Q: The target is a DUF4926 domain-containing protein.

Target sequence: MEFNQYDVVKVLEIHNPEKLKGCGSGIGYSSPKIGDIGTIVEIYTDPFLGYDIECSDEQGITKWLTTFQPSEIKMELV

Starting nanobody: QVQLVESGGGLVQAGGSLRLSCAASGATSSIRYMTWFRQAPGKEREFVAAVKTSGGRTTYLPSVKGRFTISRDNAKNTVYLQMSSLKPEDTAVYYCGGYIRPTWSEGDENGYWGQGTQVTVSS

Folding the sequences together gives this model.
Amino acid sequence: MEFNQYDVVKVLEIHNPEKLKGCGSGIGYSSPKIGDIGTIVEIYTDPFLGYDIECSDEQGITKWLTTFQPSEIKMELV
Amino acid sequence: QVQLVESGGGLVQAGGSLRLSCAASGATSSIRYMTWFRQAPGKEREFVAAVKTSGGRTTYLPSVKGRFTISRDNAKNTVYLQMSSLKPEDTAVYYCGGYIRPTWSEGDENGYWGQGTQVTVSS
Repeated sequence: MEFNQYDVVKVLEIHNPEKLKGCGSGIGYSSPKIGDIGTIVEIYTDPFLGYDIECSDEQGITKWLTTFQPSEIKMELV
Repeated sequence: QVQLVESGGGLVQAGGSLRLSCAASGATSSIRYMTWFRQAPGKEREFVAAVKTSGGRTTYLPSVKGRFTISRDNAKNTVYLQMSSLKPEDTAVYYCGGYIRPTWSEGDENGYWGQGTQVTVSS
């Protein structure tokens, strides 16, 4: 399935253990978690395809913003 | 290569204010986010604030929102952290960061870090 900028997605699987670690060098106050709902805020194709996904809390504050390559994540359109 | 140099740290009384600066130099055109992180002794490094270089969108750690403001001077490749209503728990070394792509992994080659500037808030 092809994803587009500003698609809303649900995180189903995370296949990169480094993305599950604490937020020592990441943007946000929590790490990505399965079940999180995020928005694809940017798509990169060079050097490799990647999605910047932003998950916000109920008050609109970013919980996390990070890049996933397709191999690092399974997600579905919401 | 990108170099990031922080300045503006110091000793301040609780309730006071400081402005931190981070000057970016080198191949900065690929940086998409400028950030501030902090680390207190014995604690893990903690995200504080970020600004997107295109469009200027900002985000903040909830505990500093309303007290700290991140801003960027595009012409000087400089990012600022205006800190007000400072508390002793804000005491830390503050690091400037720059990302080509945001990440949560240590040793990420898509990011750059400065040397840090000490902020000490006394009661």

A: All structures and binding effects here are computed, not measured, and may be mistaken.

Q: Is there any binding benefit from swapping Y33W, Y99F and P102Y into the binder?

A: None. The set is a predicted liability, so the starting design remains the parent, the best so far on which each candidate is built. P102 in CDR3 rests against target D52, L65 and T66, and its backbone hydrogen-bonds to T66 and T67. Tyrosine only grazes T67. F99 loses the bond to target S25, W33 keeps its predecessor's partners, and the binder shifts. No single swap can be blamed.

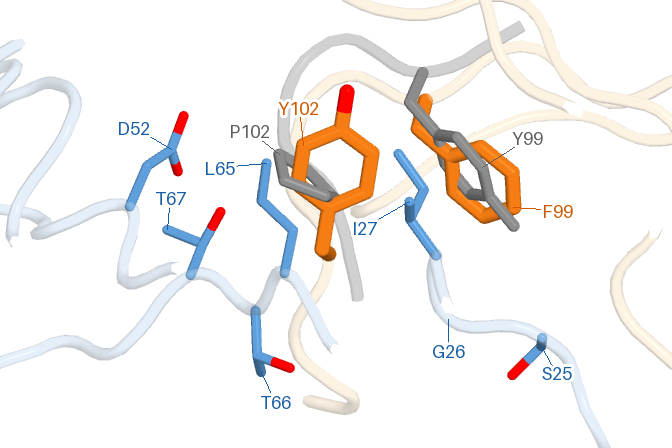
P102Y and Y99F near target S25, I27, L65 and T67, with old side chains gray, new ones orange and target residues blue. Dashes in these pictures mark polar contacts in a single prediction; only those that persist from model to model count as bonds in the text.

Q: Would R32K, W104Y and N110Y strengthen the binder's grip?

A: Yes, the predicted grip is stronger, and this becomes the parent. In CDR1, K32 trades arginine's contacts with target Y44 for a salt bridge to E42. In CDR3, W104 lies against target G26, whereas Y104 meets K19 and bonds through its backbone to S25. Y110 just brushes target P47 and F48. The new polar links may help, though no swap is isolated.

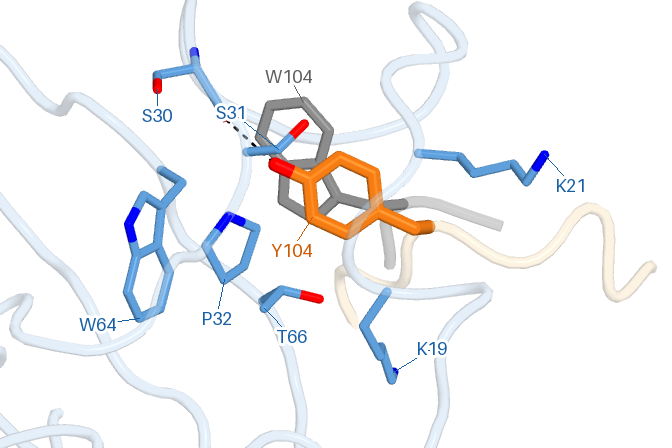
W104Y among target K19, K21, P32, W64 and T66.

Q: Do Y33A and Y104T reduce binding?

A: Yes, they reduce predicted binding, and both are dropped. Alanine in CDR1 still reaches target I27 but not L65, while T104 gives up target K19 and S25 for a faint touch on F48. The binder repositions, and framework F37 leaves target S25 and G26. Removing both rings plausibly leaves too little bulk to seat it.

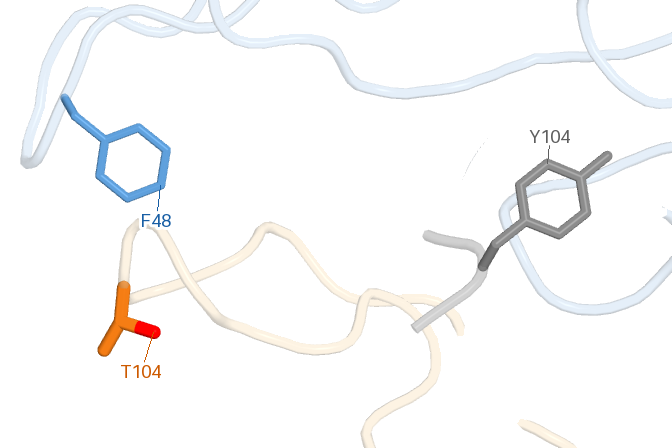
Y104T near target F48, with the old binder laid onto the new pose.

Q: Is the T59R candidate predicted to be the better binder?

A: No, predicted comparable, so T59 stays. This CDR2 threonine hydrogen-bonds to target T62. Arginine instead pairs with target E54 and leans on T62 and L65, while binder K65 loses target I61. It looks like an even exchange of polar interactions.

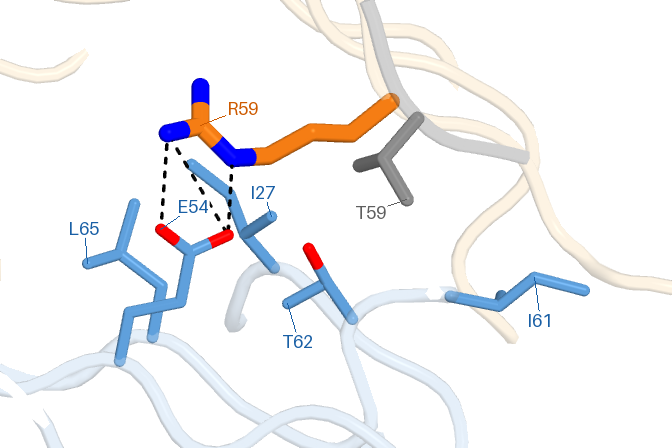
T59R beside target E54, I61, T62 and L65.

Q: Is R57Y likely to make the binder stickier?

A: Yes, it is predicted stickier and joins the parent. This CDR2 position gives up a salt bridge with target E54 to hydrogen-bond with T62 and cover L65. A ring tipped with a hydroxyl seems to suit that mixed polar and greasy patch, even though binder P102 loses its hold on target T66.

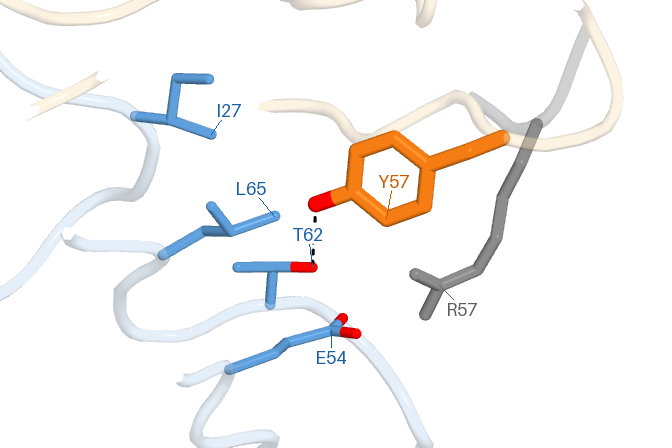
R57Y with target I27, E54, T62 and L65.

Q: Any benefit from Y33T, Y57F and S105D?

A: None. They are a severe predicted liability and are discarded. In the parent, Y33 covers target I27 and L65, Y57 bonds to target T62, and S105 skims target K21. The candidate cannot be placed reliably, so its contacts are unknown. Losing the ring at 33 or the hydroxyl at 57 could each matter.

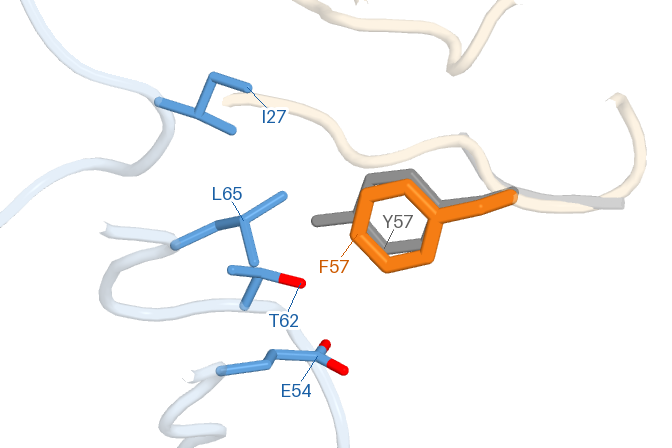
Y57F with target I27, E54, T62 and L65.

Q: Would E106D tighten the grip?

A: No, modelled binding stays roughly where it is, and the parent keeps E106. This CDR3 glutamate has no stable partner, and the shorter aspartate only grazes target K19 and K21. Binder Y99 loses a bond to the backbone of target G26 at no evident cost.

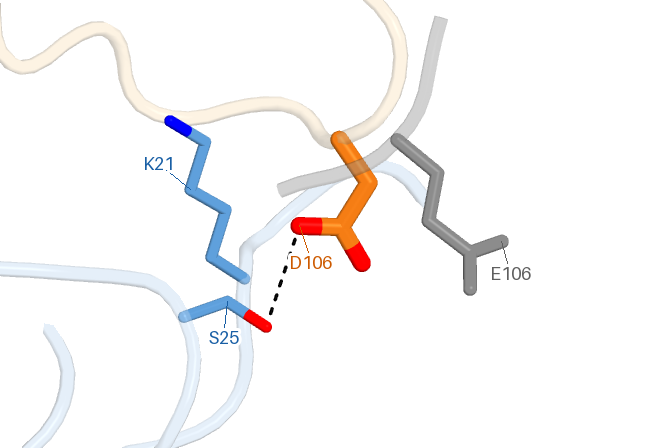
E106D near target K21 and S25.

Q: Does R101Q reduce binding?

A: Yes, computed binding falls, so R101 stays. From CDR3, the arginine lies along target Y44 and T67 and hydrogen-bonds to the backbone of D46 and F48. Glutamine merely brushes Y44 and P47. It probably lacks the reach and the spread of donors to engage those carbonyls.

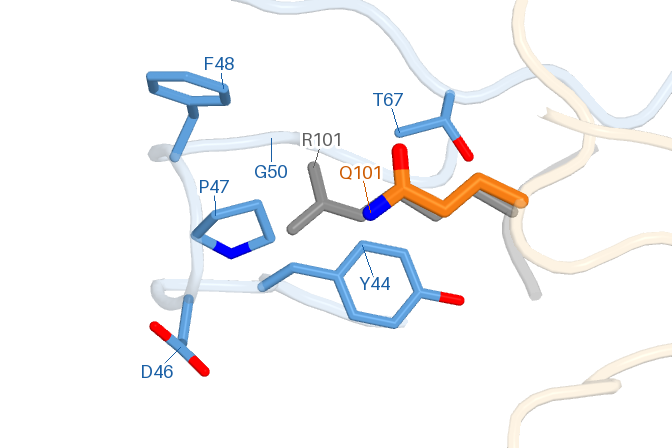
R101Q among target Y44, D46, P47, F48 and T67.

Q: Is the T59V candidate predicted to bind better?

A: No, predicted far worse, and it is set aside. Valine has nearly threonine's shape and touches target I27 and T62, but the hydrogen bonds to T62 vanish. Binder Y57 also moves from target L65 to E54. Since arginine is tolerated here, the position seems to need a polar group more than a particular size.

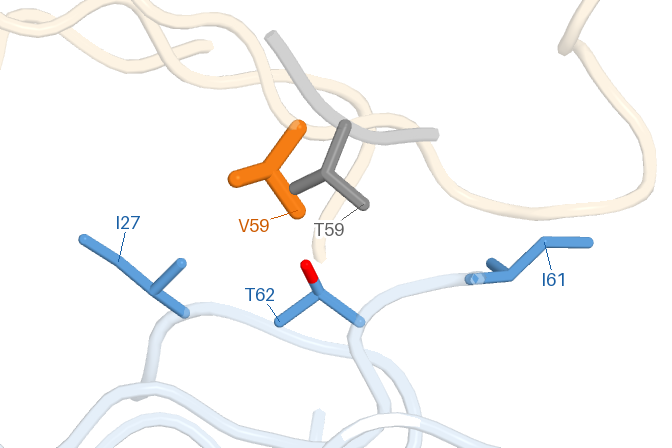
T59V beside target I27, I61 and T62.

Q: Is Y33I likely to make it stickier?

A: No, it is expected to be much less sticky, so Y33 remains. Tyrosine spans target I27 and L65, while isoleucine yields no trustworthy bound arrangement. This lone swap suggests that being hydrophobic is insufficient and that a broad, flat ring fits best.

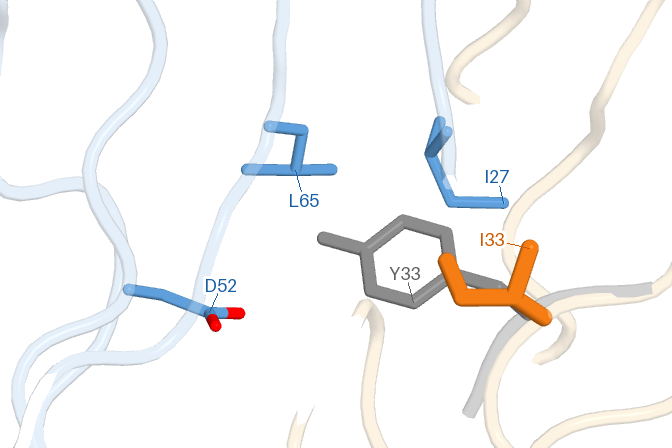
Y33I with target I27, D52 and L65.

Q: Any binding benefit from G56S with Y99W?

A: No predicted benefit, no harm, and neither is kept. Position 56 in CDR2 has no lasting contact either way. W99 in CDR3 still meets target I27 but lacks tyrosine's bonds to the S25 and G26 backbone. Those may be dispensable, or offset by a new bond from binder T103 to target K19.

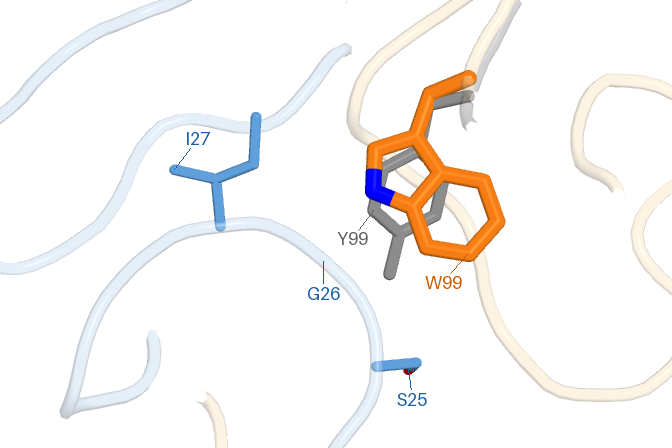
Y99W beside target S25, G26 and I27.

Q: Would Y99W, P102V and E106D together strengthen the grip?

A: No, predicted binding is about level, and the parent stands. Like proline, V102 touches target I27 and L65 and pairs backbones with T67, though it exchanges D52 for G26. W99 rests on target S25 without tyrosine's hydrogen bonds, and D106 hardly reaches target K19. A compact nonpolar residue at 102 appears acceptable in this company.

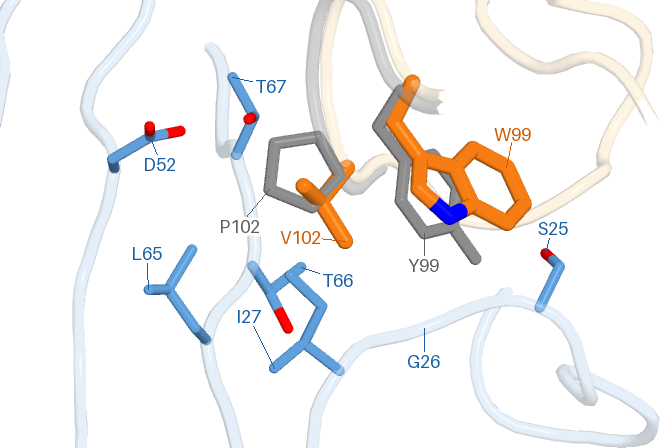
P102V and Y99W with target S25, G26, I27, L65 and T67.

Q: Does P102T reduce binding?

A: Yes, it reduces it in the prediction, so proline stays. Threonine holds none of proline's contacts with target I27, D52, L65 and T67, and binder F37 and R45 lose target S25 and G24, respectively. A hydroxyl may be unwelcome between the target's I27 and L65.

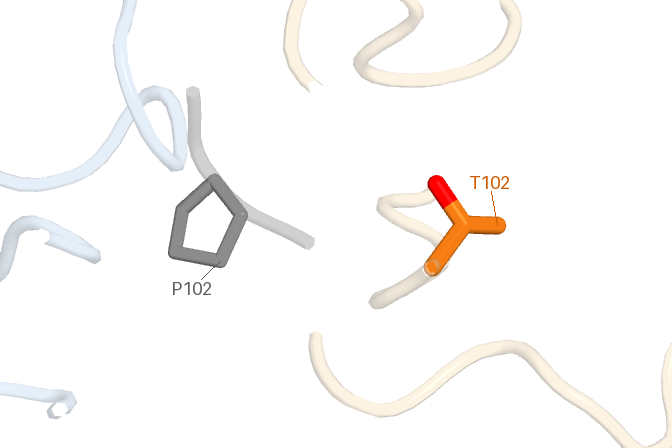
P102T, with the old binder laid onto the new pose and no target residue close enough to draw.

Q: Is the I31L candidate predicted to be the better binder?

A: Yes, predicted better, and it becomes the parent. Neither side chain at this CDR1 position steadily touches the target, and binder Y99 loses its bond to target G26. The contacts do not explain the gain.

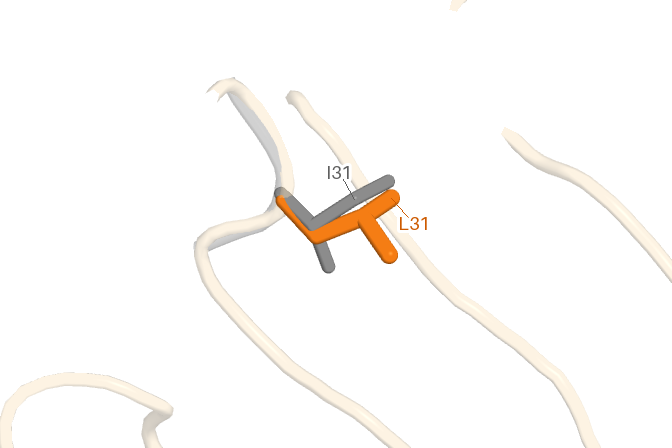
I31L, with no target residue close enough to draw.

Q: Is P102I likely to make the binder stickier?

A: No, it is modelled as less sticky and is not kept. Isoleucine retains proline's contacts with target I27, L65 and T67 and adds G26. However, binder K32 comes off target Y44, Y99 off target I27, and E106 off target K19. The larger side chain may fit locally while unsettling its neighbours.

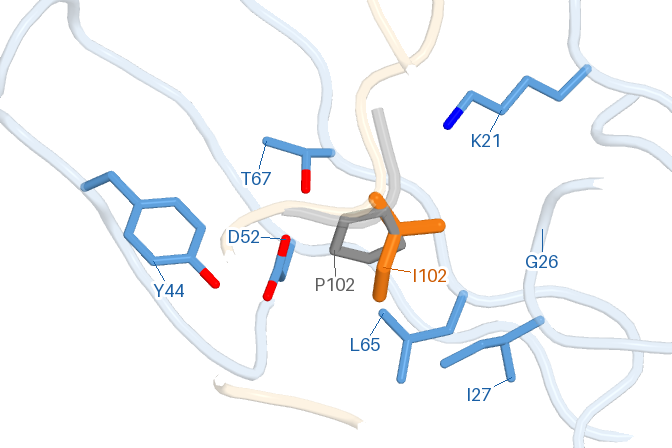
P102I among target G26, I27, Y44, L65 and T67.

Q: Any benefit from Y99F with Y104R?

A: Yes, a predicted benefit, and both enter the parent. F99 stays against target I27 without the bond to S25. In the outgoing parent, Y104 lies among target I14, K19, L20, F68 and E72. R104 instead runs along K19, G26, P32 and T66 and bonds to the K21 and G22 backbone, with its own backbone bonding to S25. Binder T103 and S105 gain bonds to target K19 and E18. Arginine's donors plausibly suit this glycine-rich loop, but the credit belongs to the pair.

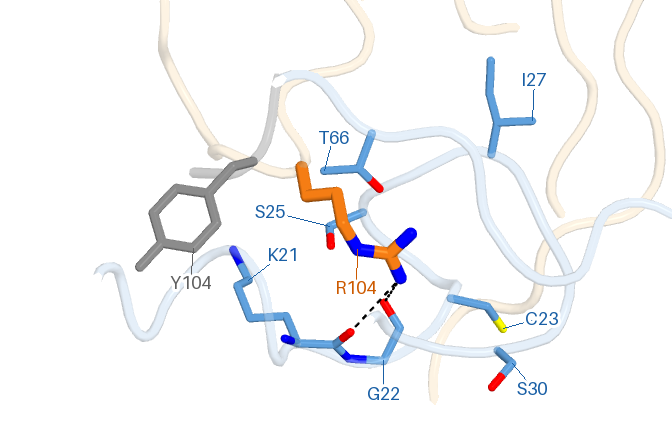
Y104R near target K21, G22, S25 and T66, with the old binder laid onto the new pose.

Q: Would Y57F, R101I and R104K strengthen the grip?

A: No, they weaken the predicted grip, and the parent is unchanged. F57 keeps target L65 but cannot bond to T62. I101 keeps target Y44 but loses D46, F48 and T67. K104 leaves the target loop for a backbone bond to Q69, and the binder settles differently. Each swap removes hydrogen-bond donors, so the cost may be shared.

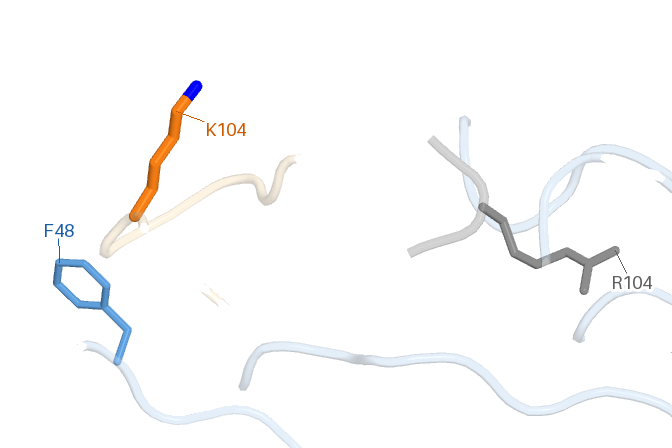
R104K near target F48, with the old binder laid onto the new pose.

Q: Do Y33R and P102Y reduce binding?

A: Yes, predicted binding drops sharply, and neither is kept. Both parent residues press on target I27 and L65, and no dependable complex emerges with their replacements. Charge at 33 and bulk at 102 could both disturb that nonpolar patch.

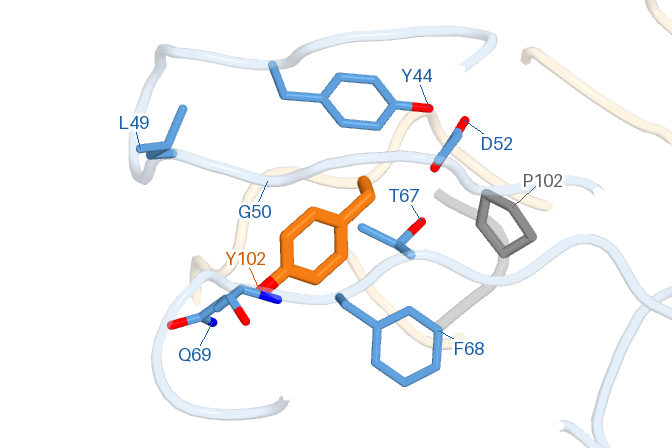
P102Y near target Y44, D52, T67 and F68, with the candidate laid onto the parent's pose.

Q: Which design is best overall?

A: The one carrying I31L, R32K, R57Y, Y99F, W104R and N110Y relative to the start. It is predicted to bind far better, with a confidently modelled interface.

Its sequence: QVQLVESGGGLVQAGGSLRLSCAASGATSSLKYMTWFRQAPGKEREFVAAVKTSGGYTTYLPSVKGRFTISRDNAKNTVYLQMSSLKPEDTAVYYCGGFIRPTRSEGDEYGYWGQGTQVTVSS

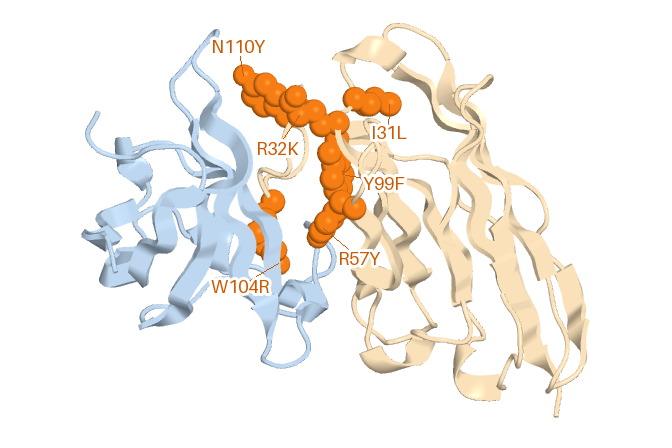
The whole final complex, with the target pale blue, the binder pale orange and side chains that differ from the start as orange spheres.

Q: What does this target want from a binder?

A: The predictions favor nonpolar cover over target I27 and L65, supplied by tyrosine at binder position 33 and compact proline at 102. An aromatic at 99 joins in, apparently without needing a hydroxyl, while framework F37 and F47 line the target's glycine-rich loop.

Around that core, they favor hydrogen-bonding side chains: Y57 and T59 facing target T62, and R101 reaching the backbone of target D46 and F48. R104 and K32 belong to favorable combinations, though neither is isolated, and L31 helps for no visible reason.

They argue against removing the ring at 33, putting valine at 59, shortening R101, or placing a polar or bulky residue at 102. Extra local contacts do not ensure better predicted binding when others loosen elsewhere.